Client: Which surface does this minibinder cover on the bacterial ADP-ribosylation/crystallin J1 protein?

The target sequence is MSPTEDTLTLWRPVGPKELELIQQSGMRAFPPRLPDQPIFYPVLTEDYAIKIARDWNVPASGAGFVTRFEVKRDFIAKYDVQEAGGRSHLEYWIPAEDLDAFNAAIAGPIEVVRRFP

The 72-residue starting binder is NKKEELKKLKELIKEFIKIYKEGGDYKKLAKVARKIFFLITDSDFSEEELAKLKKELNEAFKKFKFAFFDYQ

Predicted complex (target, then binder):
Amino acid sequence: MSPTEDTLTLWRPVGPKELELIQQSGMRAFPPRLPDQPIFYPVLTEDYAIKIARDWNVPASGAGFVTRFEVKRDFIAKYDVQEAGGRSHLEYWIPAEDLDAFNAAIAGPIEVVRRFP
Amino acid sequence: NKKEELKKLKELIKEFIKIYKEGGDYKKLAKVARKIFFLITDSDFSEEELAKLKKELNEAFKKFKFAFFDYQ
């Protein structure tokens, strides 16, 4: 039996509070969005996640962490890739109401691959 | 130059406010917010200037309950 489905690697830069909640899930799930946060934003490259973690999360929250995870391609294929900011910085815009299904489509653990400062 | 970048920043903030007042389509707001992010982080602003700009943007965007990237 094949141990893995066809997956896509994604990244998400997070601050300390979101990381704490990911840790409480056993590194398996992102936490529910707040009522005024209607979109969950994973990104398609590590370098883009690094830019956000270093240039936004650190000044905003004191620390930034780049998480990496795999998601089933048959799940993510129903979403469009969004080009952000006029450069080829690519992200998905996942509605908050879809986050439970997104978490169920994660294959394997969420890993912290970079820490800032 | 920094004066030109600040002028463009003010224009983008005005566009954000206009979209918000016209119904606040979150996807359109997110697109403008990303333009703001890249403008300030890809420009010649010093780390001190970036920190000040991010603080001012965060304070302004609290009025609209809009989060750039962060949870909570």
């Amino acid at each position: 039996m094949s141990p893995t489905e066809d997956t896509l690697t994604l990244w998400r830069p997070v601050g300390p509070k979101e990381l704490e909640l990911i840790q409480q899930s056993g590194m398996r799930a992102f936490p529910p969005r707040l009522p005024d946060q209607p979109i969950f934003y994973p990104v398609l490259t590590e370098d883009y996640a690094i830019k956000i973690a270093r240039d936004w999360n650190v000044p905003a929250s004191g620390a930034g962490f780049v998480t990496r995870f795999e998601v089933k391609r048959d799940f993510i294929a129903k979403y469009d890739v969004q080009e952000a900011g006029g450069r080829s910085h690519l992200e998905y815009w996942i509605p908050a109401e879809d986050l439970d299904a997104f978490n169920a489509a994660i294959a394997g653990p969420i890993e912290v691959v970079r820490r800032f400062p | 130059n920094k004066k030109e970048e600040l002028k463009k920043l003010k224009e983008l903030i005005k566009e954000f406010i206009k979209i918000y007042k016209e119904g606040g389509d979150y996807k359109k707001l997110a697109k403008v917010a990303r333009k703001i992010f890249f403008l300030i982080t890809d420009s010649d602003f010093s780390e001190e200037e970036l920190a000040k700009l991010k603080k001012e943007l965060n304070e302004a965007f609290k009025k609209f309950k809009f989060a750039f990237f962060d949870y909570q």

Consultant: It covers a helical patch bearing the target's Y48, K51, I52 and W56, plus loops bearing Q37, Y41, H89, E91 and W93, mostly using its second helix and C-terminal loop. All structures and binding changes here are computed predictions rather than observations.

Client: Take each round of binder substitutions against the best design so far. What about F to I at position 37 with D to I at position 70?

Consultant: The pair is expected to hurt badly. The binder's F37 lies against the target's K51, I52 and W56, and D70 makes a backbone hydrogen bond to target Q37. The variant cannot be placed reliably, so its contacts offer no explanation.

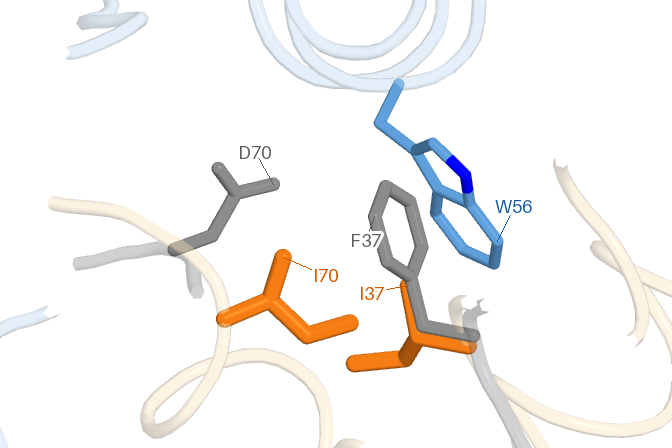
F to I at position 37 and D to I at position 70 with target W56, the old binder overlaid on the new pose (old side chains gray, new orange, target residues blue). Each close-up shows one of several predicted models, with close polar atoms joined by dashes; the text counts only contacts that most of the models share.

Client: And R to E at position 34 with F to V at position 37?

Consultant: They are expected to hurt greatly. Binder R34 touches the target's Y41 and A84 and forms a salt bridge with its E91. No dependable pose emerges, but a glutamate facing E91 would plausibly be repelled, and valine offers less packing surface than phenylalanine.

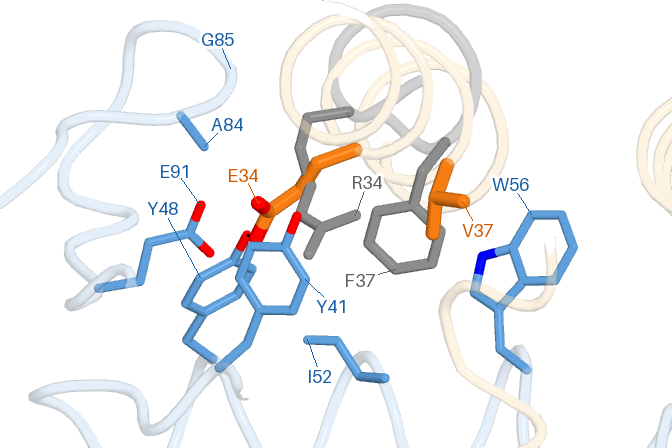
R to E at position 34 and F to V at position 37, with target Y41, W56 and E91.

Client: What of R to H at position 34 and F to L at position 38?

Consultant: Expect them to hurt severely. Binder F38 nestles among the target's Y48, K51, A84, G85 and H89. The new placement is uncertain. Histidine, shorter and mostly neutral, probably cannot replace arginine's salt bridge, though leucine may share the blame.

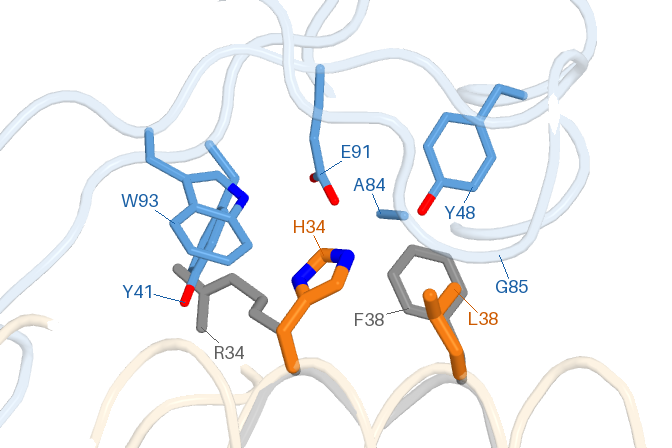
R to H at position 34 and F to L at position 38 with target Y48 and E91, the old binder overlaid on the new pose.

Client: How about K to R at position 31 and F to I at position 38?

Consultant: Little change is expected, so neither is kept. Either residue at 31 rests on target W93. Isoleucine retains phenylalanine's partners except target K51, which also loses its hydrogen bond to binder T41. New packing on the target's I39, W93 and P95 may compensate.

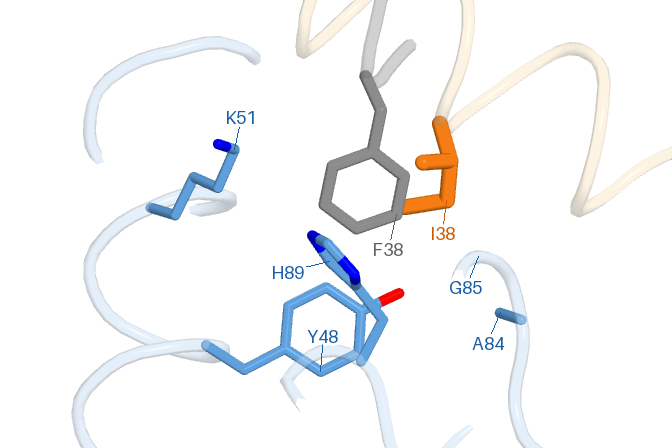
F to I at position 38, with target Y48, K51 and H89.

Client: K to E at position 35, with F to I at position 37?

Consultant: The prediction is about level, and the starting design stays. Position 35 has no lasting target contact either way. I37 keeps only target W56, which the binder's I40 and T41 now also engage. Isoleucine being tolerated here suggests that position 70 contributed to the first round's loss.

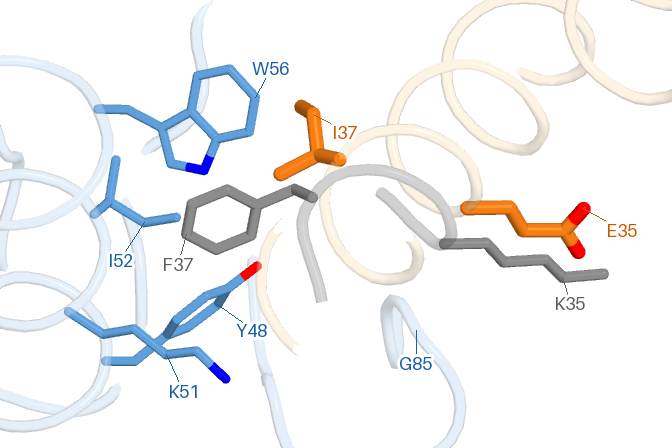
K to E at position 35 and F to I at position 37, with target K51, I52 and W56.

Client: What about F to M at position 37 and D to E at position 42?

Consultant: These are expected to help, and both carry forward. M37 lies against the target's I52 and W56, E42 preserves the salt bridge to target K51, and binder I40 gains contact with W56. Flexible methionine may fit this hydrophobic patch better, or the longer acid may reach the lysine more easily.

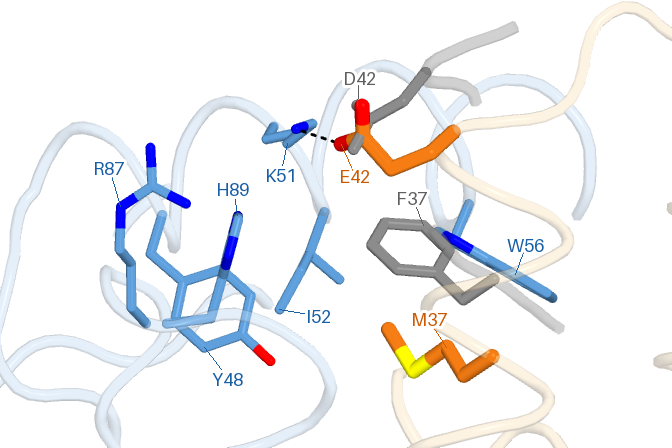
F to M at position 37 and D to E at position 42, with target K51, I52 and W56.

Client: And F to L at position 38 with D to I at position 70?

Consultant: That is expected to hurt badly. In the best design so far, F38 meets the target's G85, G86 and H89, and D70 its Q37 and Y41. The variant has no trustworthy pose. Both substitutions appear in earlier large losses, but neither alone.

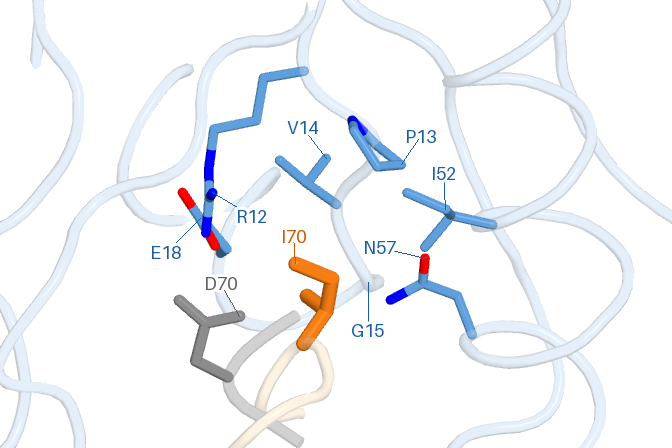
D to I at position 70, with target R12, P13 and N57.

Client: K to R at position 31, F to I at position 38 and Y to G at position 71?

Consultant: Together they are expected to help, and all are kept. R31 stays on target W93, while I38 reaches the target's Y48 and A84 besides G85 and H89. Glycine gives up tyrosine's packing on the target's R12, P13, Y41 and I52, and only grazes N57. It may let the tail settle more comfortably. The other two substitutions were neutral earlier, but in a different background, so glycine cannot take sole credit.

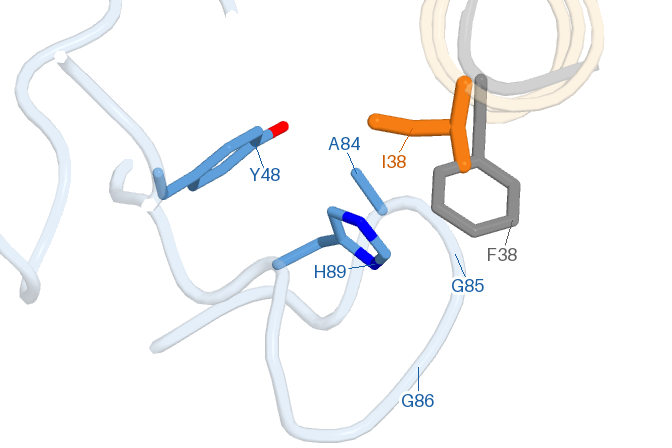
F to I at position 38, with target Y48, A84 and H89.

Client: How about A to E at position 30, M to R at position 37 and K to H at position 65?

Consultant: They are expected to hurt greatly. A30 sits against target W93 and M37 against the target's Y48, I52 and W56, while K65 hardly engages. No reliable pose results, perhaps because charges are costly to bury at those hydrophobic contacts.

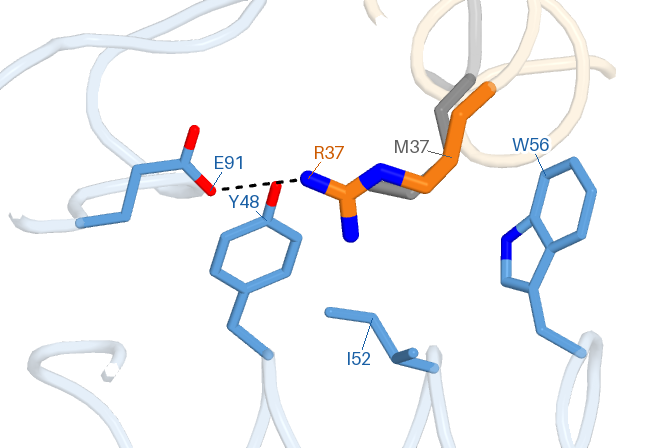
M to R at position 37, with target Y48, I52 and W56.

Client: K to R at position 27, E to T at position 42 and F to V at position 66?

Consultant: This set is expected to hurt. The binder shifts, and position 27 trades target W93 for I39 and a salt bridge with E97. T42 touches the target's K51 and H89 but loses the hydrogen bond to H89. V66 lacks phenylalanine's hold on the target's P38 and I39. The new salt bridge apparently cannot repay these losses.

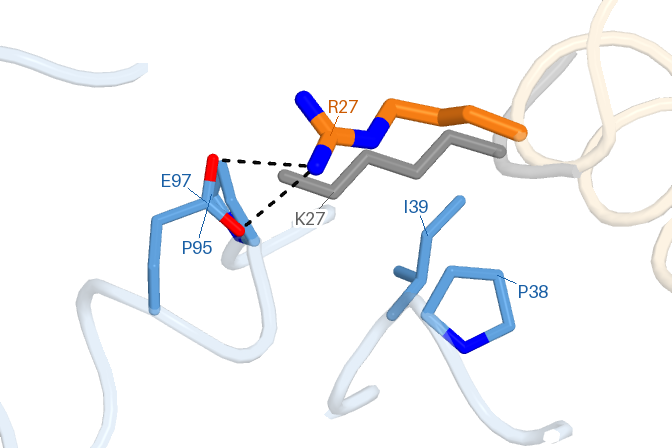
K to R at position 27 with target I39 and E97, the old binder overlaid on the new pose.

Client: What of K to H at position 54 and F to T at position 69?

Consultant: Expect them to hurt. Position 54 swaps a hydrogen bond to the target's D55 backbone for one to its W56. F69 covers the target's I52, W56 and N57, whereas threonine merely brushes Q37 and W56. Lost aromatic packing is a plausible cause.

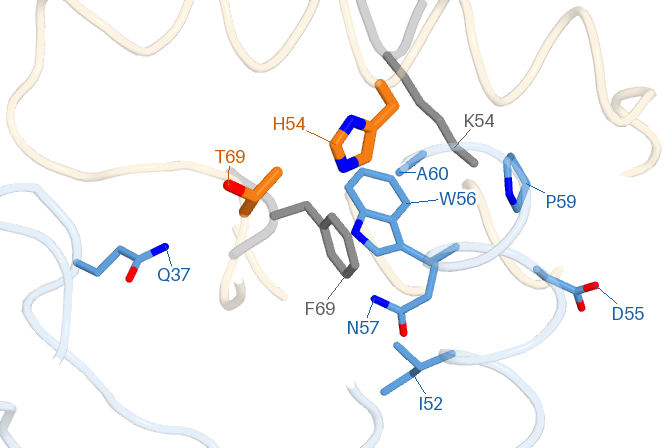
K to H at position 54 and F to T at position 69, with target I52, D55 and W56.

Client: R to K at position 31, D to G at position 70 and G to Q at position 71?

Consultant: These are expected to hurt severely. Binder D70 now has a salt bridge to target R33 as well as a backbone hydrogen bond to Q37. Glycine cannot form that bridge, which may matter more than restoring lysine beside target W93, but the variant's placement is too uncertain to tell.

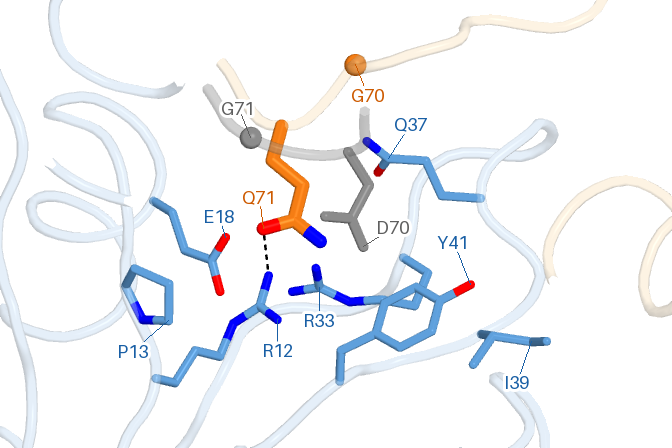
D to G at position 70 and G to Q at position 71, with target R33, Q37 and Y41.

Client: And K to I at position 27, A to M at position 67 and D to I at position 70?

Consultant: The combination is expected to hurt badly. The binder moves, and position 27 leaves target W93 for P38. Position 67 loses its backbone hydrogen bond with target D36, and I70 loses the polar links to target R33 and Q37. Hydrophobic side chains seem poorly suited to that polar stretch.

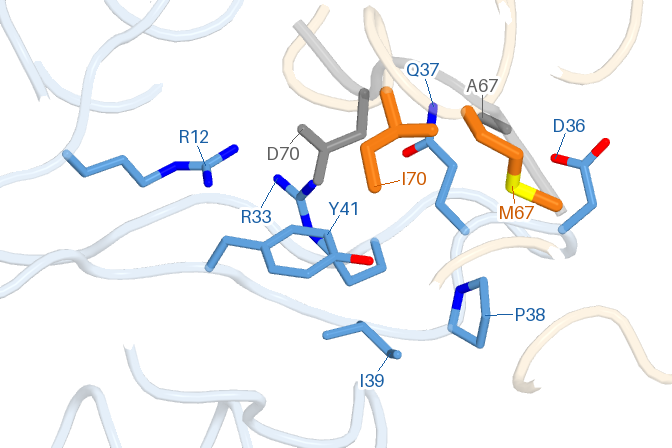
A to M at position 67 and D to I at position 70, with target R33, D36 and Q37.

Client: What about K to R at position 62 and F to R at position 64?

Consultant: They are expected to help, and both are retained. Neither position steadily touches the target before or after, so direct contacts do not explain it. The pose shifts, with binder K27 gaining a salt bridge to target D80, Y26 reaching target W93 and T41 reaching target W56, while R34 and I38 lose some packing. The benefit may be indirect.

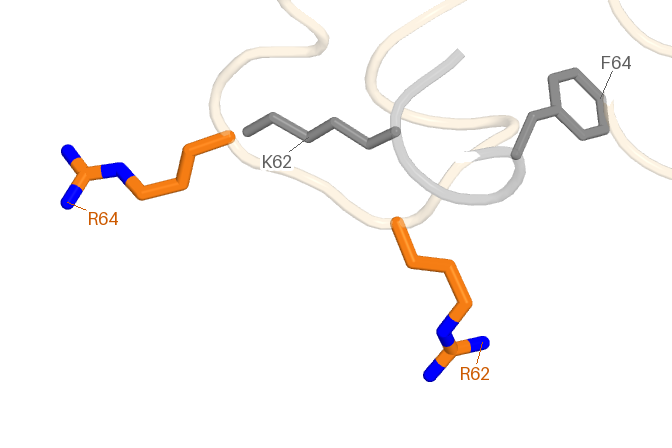
K to R at position 62 and F to R at position 64, the old binder overlaid on the new pose, with no target residue near enough to draw.

Client: K to F at position 27 with K to G at position 65?

Consultant: That is expected to hurt greatly. F27 still meets target W93 but cannot pair with D80, and the repositioned binder's Y26 leaves the target's I39, W93 and P95. Position 65 only skims target D36 either way, though glycine could loosen the loop.

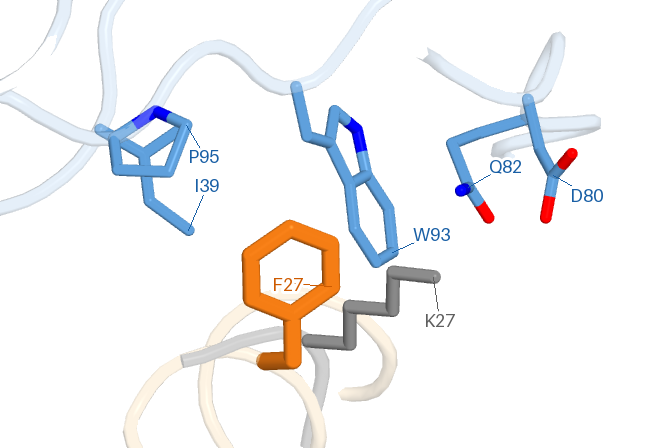
K to F at position 27, with target D80 and W93.

Client: T to S at position 41 with K to G at position 65?

Consultant: Expect this to hurt badly. Serine keeps contact with target D55 but replaces packing on W56 with a hydrogen bond. G65 still just grazes target D36. As the binder shifts, its K27 and K63 lose their salt bridges to the target's D80 and D36. Either the missing methyl group or a floppier loop could be responsible.

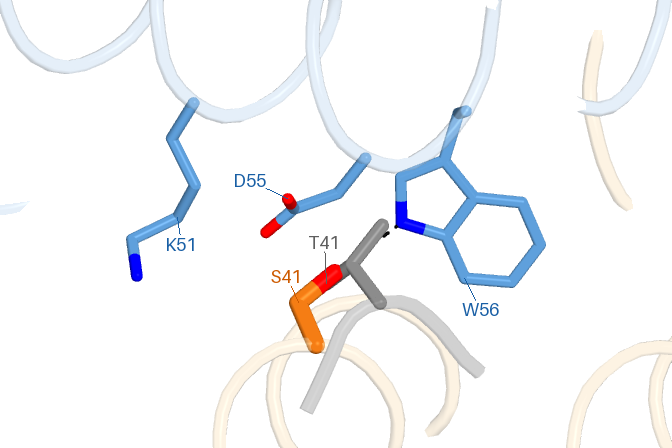
T to S at position 41, with target K51, D55 and W56.

Client: How about K to F at position 27 and F to N at position 69?

Consultant: The pair is expected to hurt severely. No credible pose emerges, but the likely costs are removing the charge facing target D80 and the ring against target W56.

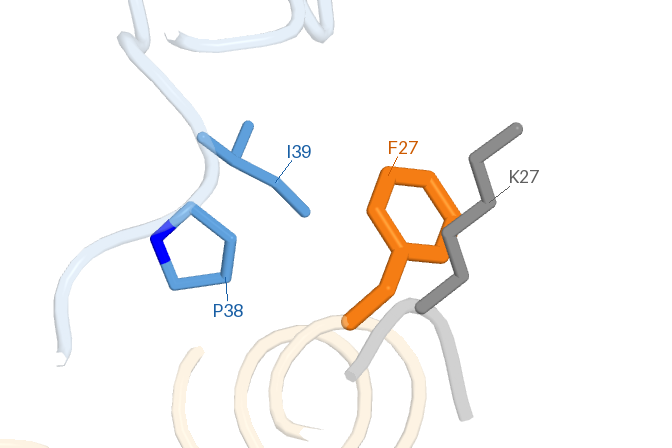
K to F at position 27 with target P38 and I39, the old binder overlaid on the new pose.

Client: And K to F at position 27, D to E at position 44 and F to L at position 68?

Consultant: They are expected to hurt greatly. In a shifted pose, F27 touches the target's I39 and W93 without the D80 salt bridge, and L68 loses phenylalanine's contact with target D36 and P38. Both losses may count, while position 44 has no steady contact either way.

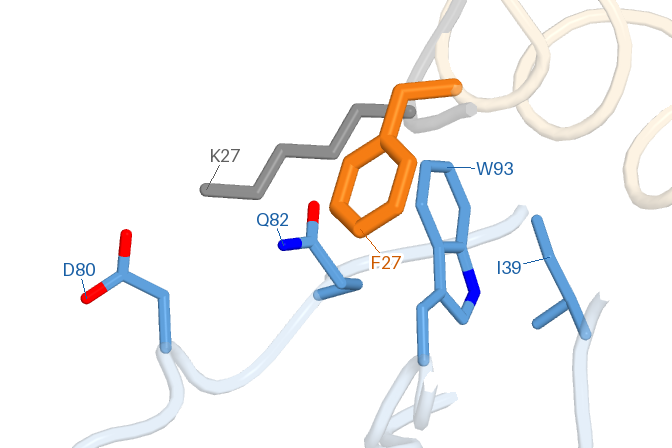
K to F at position 27, with target I39, D80 and W93.

Client: Which design comes out best?

Consultant: The one carrying R31, M37, I38, E42, R62, R64 and G71, predicted to be far better than the start.

Its sequence is NKKEELKKLKELIKEFIKIYKEGGDYKKLARVARKIMILITESDFSEEELAKLKKELNEAFRKRKFAFFDGQ

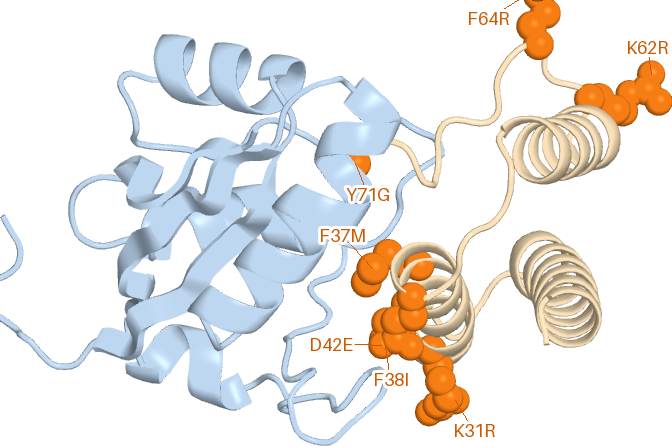
The final complex, with the target pale blue, the binder pale orange and side chains that differ from the start as orange spheres.

Client: What does this target want from a binder?

Consultant: The predictions favor covering its two tryptophans: W93 with the binder's Y26, K27, small A30 and R31, and W56 with the binder's M37, I40, T41 and F69. Hydrophobic I38 suits the target's A84 and H89. Around these, they favor complementary charges, with the binder's K27, R34, E42 and K63 facing the target's D80, E91, K51 and D36, respectively. The binder's tail fares best with aromatics at 66, 68 and 69, aspartate at 70 and glycine at 71.

They disfavor charges at binder positions 30 and 37, leucine at 38, glycine at 65, and replacing K27, R34, F69 or D70. Because the substitutions come in groups, each single-position preference remains an inference.